# Changing a minibinder against F420-dependent NADP reductase

The target is an archaeal F420-dependent NADP reductase.

Target sequence: MKIALVGGTGDIGTGFAVRWAANHEIIIGSRKADKAIESAEAVNKLLVNGSVRGTDNGSAIASADVVVLCVPYEHLVSVTRDLAASYKSQLVISPVVPMIYNGKFFQFTPPAEGSAALQAKSMLPDGMKIISAFHTICAAALQAKDRELKADAFICGDEPEAIDTVVGLAQEIKSLRPLKAGPLAASAMVESLTPMLLNVARRNKIKDAGIAIVSER

Starting binder: DDDDDDDSDDEKRRAIREFVHFLRQYKGIGLSRESLRLVIKDFADENGYPLADVLEYAAELGFDLY

Every structure and outcome here comes from a model's prediction, and none from an experiment.

## Gly30 to Ala, Ser35 to Leu

What happens when two small binder residues grow, Gly30 to Ala and Ser35 to Leu? The design ranks far worse than the start. Gly30, in a loop, lightly brushes the target, while Ser35, in the second helix, lies against target Ile100 and Tyr101 and hydrogen-bonds to the latter's backbone. Crowding is plausible, but the variant has no reliable placement to inspect.

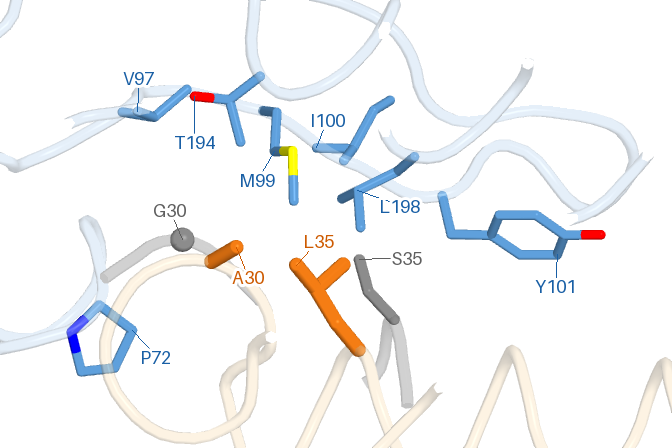
Gly30 to Ala and Ser35 to Leu near target Met99, Ile100 and Tyr101, with old side chains gray, new ones orange and target residues blue. Each close-up shows one of several predicted models, with close polar atoms joined by dashes; the discussion ignores those that don't recur across predictions.

## His21 to Glu, Gly28 to Leu

How does the first helix take His21 to Glu and Gly28 to Leu? The pair is expected to hurt. His21 touches target Lys207 and hydrogen-bonds to Asp208, whereas glutamate finds no steady partner. Leu28 trades glycine's backbone bond with target Val71 for a glancing contact with Met99, and the binder shifts.

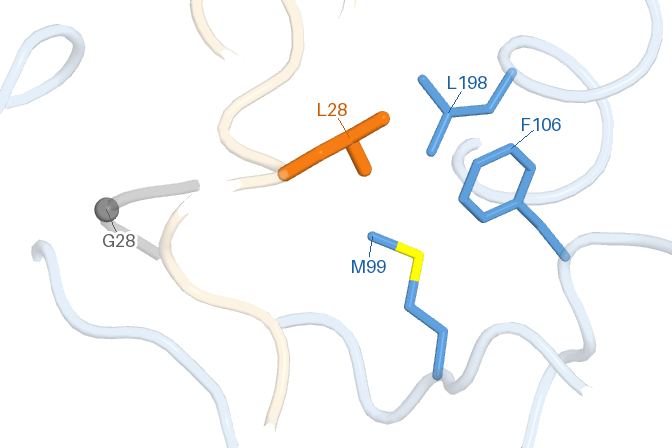
Gly28 to Leu near target Met99, Phe106 and Leu198, with the old binder laid onto the new pose.

## Tyr26 to Leu, Lys27 to Thr

What about Tyr26 to Leu with Lys27 to Thr? This scores below the incumbent, still the starting design. Tyr26 hydrogen-bonds to the backbone of target Thr136 and Ala209 and rests against a patch including Ile137, Thr194 and Leu198. Leucine keeps only Leu198, and Thr27 loses a faint contact with target Pro72. Binder Arg24 also loses its salt bridge to target Asp11, so the cause may extend beyond the changed residues.

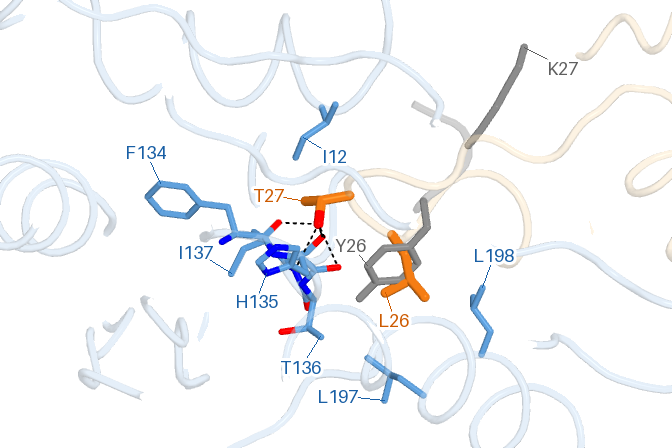
Tyr26 to Leu and Lys27 to Thr, with target Thr136, Ile137 and Leu198.

## Arg33 to Lys, Asp42 to Met

Where do Arg33 to Lys and Asp42 to Met leave the design? It ranks worse. Lys33 preserves a backbone hydrogen bond to target Glu74. Met42 still touches target Tyr101, but gives up aspartate's hydrogen bond to it and the salt bridge with Arg202, which probably explains the cost.

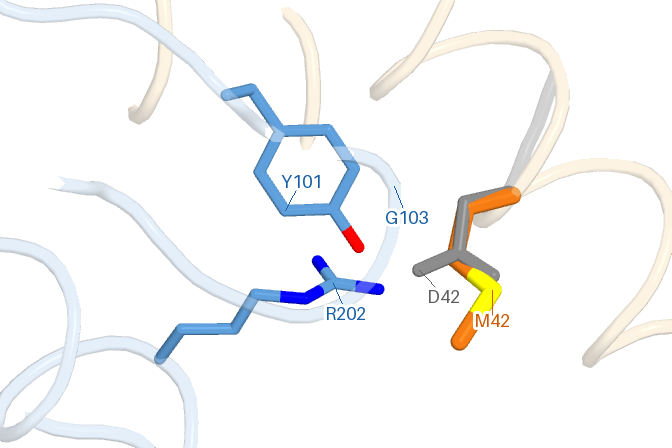
Asp42 to Met beside target Tyr101 and Arg202.

## Phe22 to Gln, Phe43 to Leu

What follows from Phe22 to Gln and Phe43 to Leu? The result scores far below the incumbent. Phe22 nestles among target Phe106, Leu198, Ala201 and Arg202, a largely greasy surface suited to an aromatic ring. Polar Gln22 meets target Lys207 instead, and the binder moves. Leu43 makes closer contact with target Arg202, so position 22 seems the likelier cause.

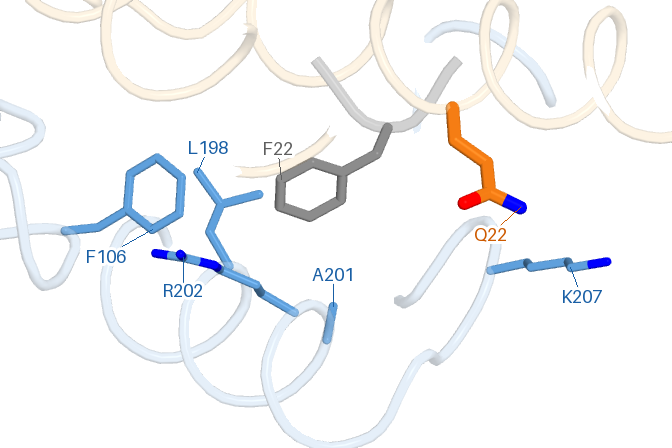
Phe22 to Gln among target Phe106, Leu198, Arg202 and Lys207.

## Gln25 to Gly, Ser35 to Asp

How do Gln25 to Gly and Ser35 to Asp fare? They are expected to hurt badly. Glycine retains a backbone bond with target Ala139, but has no side chain to touch Cys138 or bond to the backbone of Ala139 and Ala140. It may also loosen the helix, since neighboring Tyr26 loses target Thr136 and Ile137. Asp35 keeps serine's hydrogen bond.

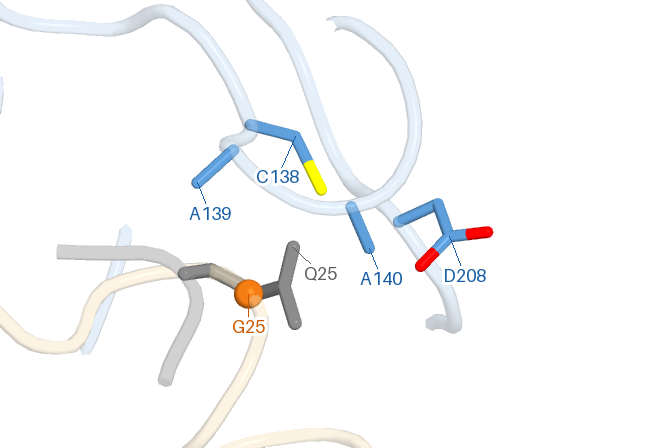
Gln25 to Gly beside target Cys138, Ala139 and Ala140.

## Phe19 to Leu, Tyr26 to Ala

What comes of Phe19 to Leu and Tyr26 to Ala? The design ranks better and becomes the incumbent. Position 19 has no steady target contact either way, and Ala26 keeps only target Leu198. The binder resettles: its Ile29 reaches target Thr136, its Gln25 moves toward target Asp208 and Ala209, and its Arg24 salt bridge breaks. Removing the bulky ring may allow a better overall fit, though neither change is tested alone.

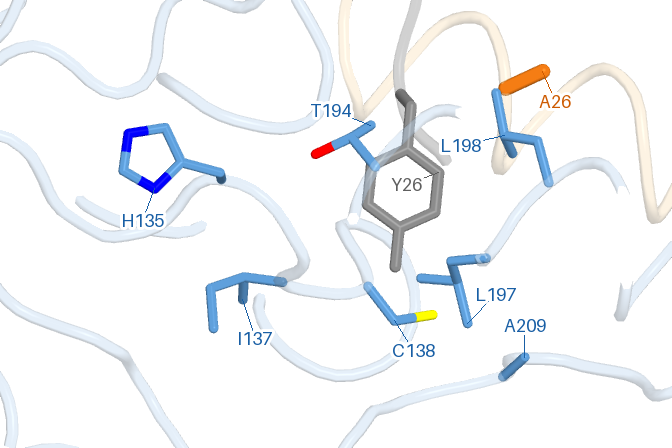
Tyr26 to Ala near target Ile137, Thr194 and Leu198.

## Phe22 to Tyr, Leu38 to Tyr

And two new tyrosines, Phe22 to Tyr and Leu38 to Tyr? They rank far worse than the new incumbent, and no dependable complex emerges. An added hydroxyl may suit Phe22's greasy surroundings poorly, or a ring may not fit where Leu38 meets target Tyr101.

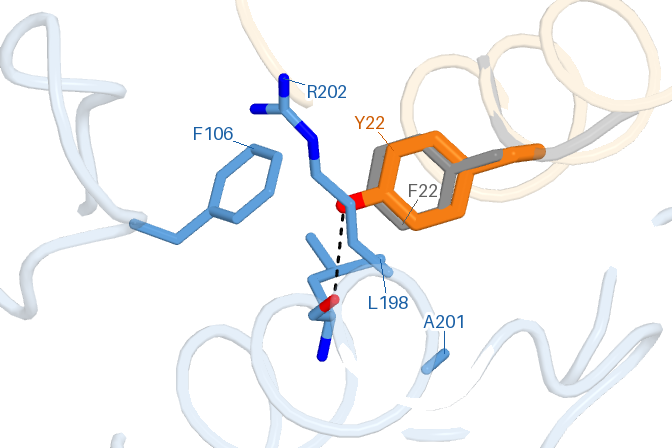
Phe22 to Tyr among target Phe106, Leu198, Ala201 and Arg202.

## Ile29 to Lys

What does Ile29 to Lys do alone? It is expected to help, and is carried forward. Ile29 touches target Thr136, Thr194 and Leu198. Lysine keeps both threonines and adds a hydrogen bond to the backbone of target Ile137, although binder Gln25 loses its bond to target Ala209. Lysine's carbon chain probably preserves the packing while its amine reaches a backbone carbonyl.

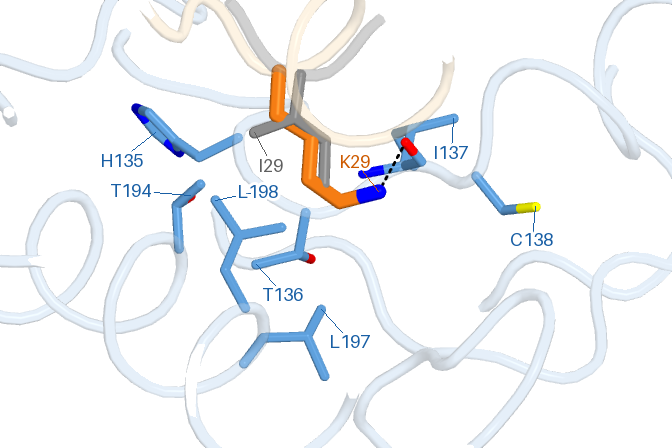
Ile29 to Lys with target Thr136, Ile137 and Thr194.

## Phe22 to Trp, Asp42 to Gly

How does Phe22 to Trp with Asp42 to Gly compare? It scores far below the incumbent. Tryptophan keeps most of phenylalanine's neighbors but loses target Ala201, while Gly42 lets go of target Tyr101. The salt bridge from binder Glu46 to target Arg202 also disappears. Both an oversized ring and a more flexible second helix could contribute.

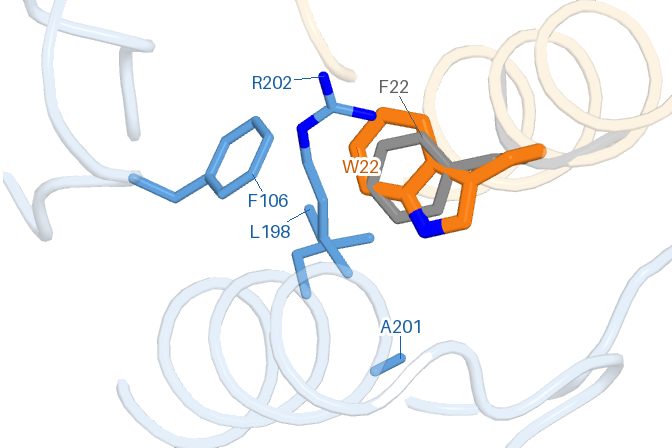
Phe22 to Trp among target Phe106, Leu198, Ala201 and Arg202.

## Ala26 to Phe, Val39 to Lys

What is the effect of Ala26 to Phe and Val39 to Lys? Together they are expected to hurt greatly, and the binder's placement becomes uncertain. Val39 sits against target Tyr101 and Phe106, where burying a charge could be costly. Phe26 also restores bulk near target Leu198, so either change may be responsible.

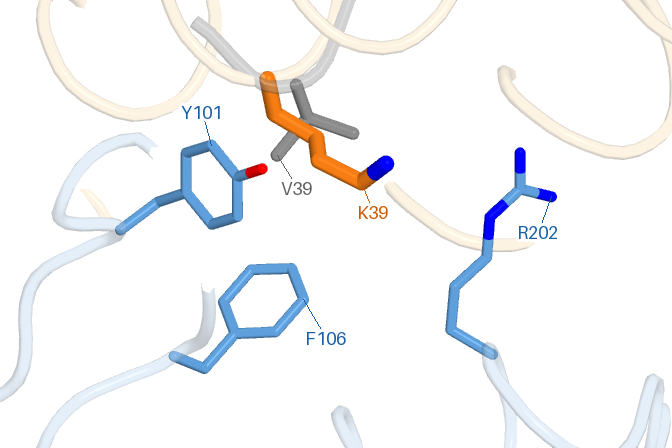
Val39 to Lys near target Tyr101, Phe106 and Arg202.

## Gln25 to Met, Ser35 to Asp

Where does Gln25 to Met with Ser35 to Asp land? It ranks worse. Gln25 by now only grazes the target around Cys138, and methionine makes similarly faint contacts, toward Leu198 and Ala201. Asp35 keeps the bond to target Tyr101 and gains Ile100, which binder Leu31 loses. These exchanges do not clearly explain the result.

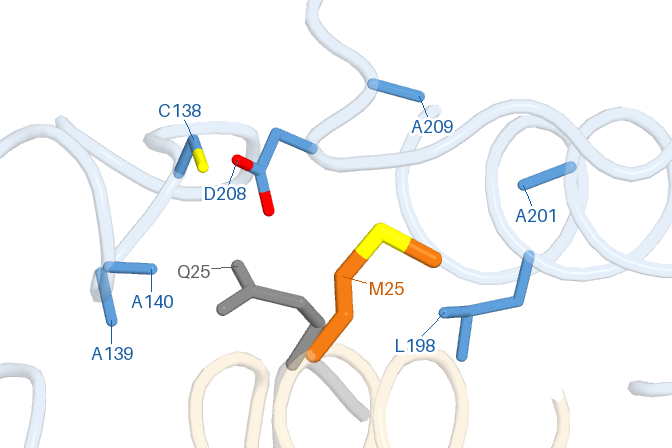
Gln25 to Met with target Cys138, Ala139, Leu198 and Asp208.

## Leu31 to Tyr

How does the binder's loop respond to Leu31 to Tyr? The design scores far below the incumbent. Leucine fits against target Met99, Ile100 and Phe106, while the tyrosine variant cannot be placed with confidence. This hydrophobic patch may lack room for a longer, rigid side chain with a polar tip.

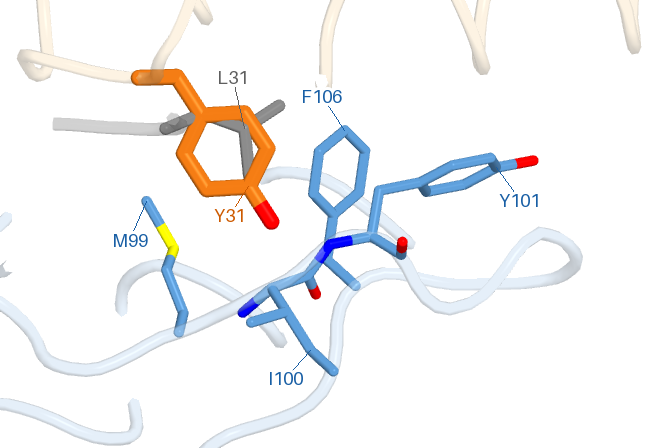
Leu31 to Tyr beside target Met99, Ile100 and Phe106.

## Gln25 to Glu, Gly28 to Ala

What about Gln25 to Glu and Gly28 to Ala? The pair scores above the incumbent and replaces it. Where glutamine only hovers, Glu25 settles against target Cys138 and Ala139 and hydrogen-bonds to the backbone of Ala139 and Ala140. Backbone NH groups suit a carboxylate, perhaps enough to offset the like charge of nearby target Asp208. Ala28, like glycine, scarcely meets the target, but may steady the helix and share the credit.

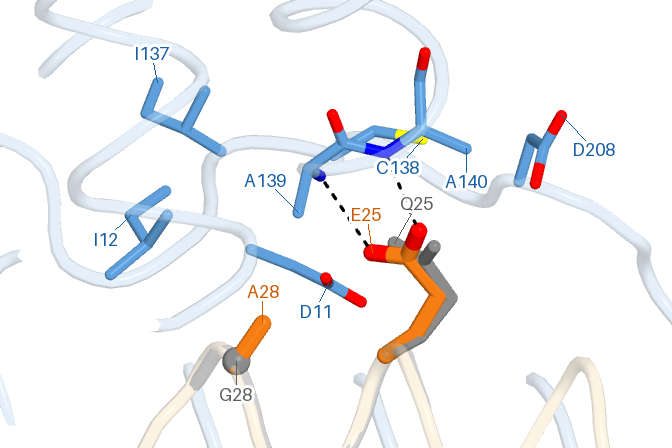
Gln25 to Glu and Gly28 to Ala near target Ile12, Cys138, Ala139, Ala140 and Asp208.

## Arg24 to Lys, Pro50 to Asp

How do Arg24 to Lys and Pro50 to Asp compare? They rank about level with the incumbent, which stays. Arg24 has regained its salt bridge with target Asp11, and lysine reduces this to a passing contact, suggesting the bridge is not decisive. Position 50, in a loop, has no steady target partner either way.

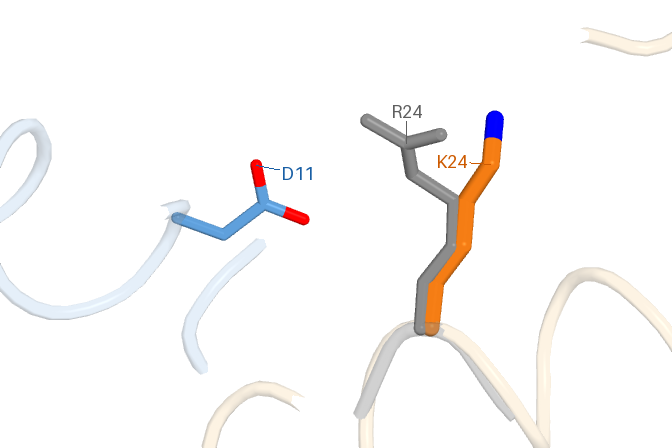
Arg24 to Lys beside target Asp11.

## What this target wants from a binder

The best design carries Phe19 to Leu, Gln25 to Glu, Tyr26 to Ala, Gly28 to Ala and Ile29 to Lys. It ranks far better than the start, with a confidently predicted interface.

Final binder: DDDDDDDSDDEKRRAIRELVHFLREAKAKGLSRESLRLVIKDFADENGYPLADVLEYAAELGFDLY

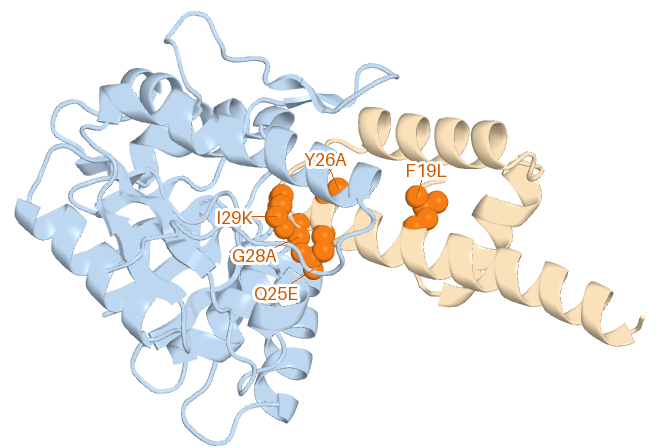
The final complex, with the target pale blue, the binder pale orange and side chains that differ from the start as orange spheres.

The predictions favor a hydrophobic center of binder Phe22, Leu31 and Val39, gathered around target Phe106. Around it, they favor side chains that hydrogen-bond to the target's backbone: Glu25 to Ala139 and Ala140, Lys29 to Ile137, and Ser35 to Tyr101. The best design also has small alanines at 26 and 28, and retains polar links from binder His21, Asp42 and Glu46 to target Asp208, Tyr101 and Arg202, respectively.

The clearest thing to avoid is tyrosine at binder position 31. The predictions also disfavor designs that replace Phe22, Ser35 or Asp42, put lysine at 39, or put glycine or methionine at 25, though these warnings all rest on paired changes.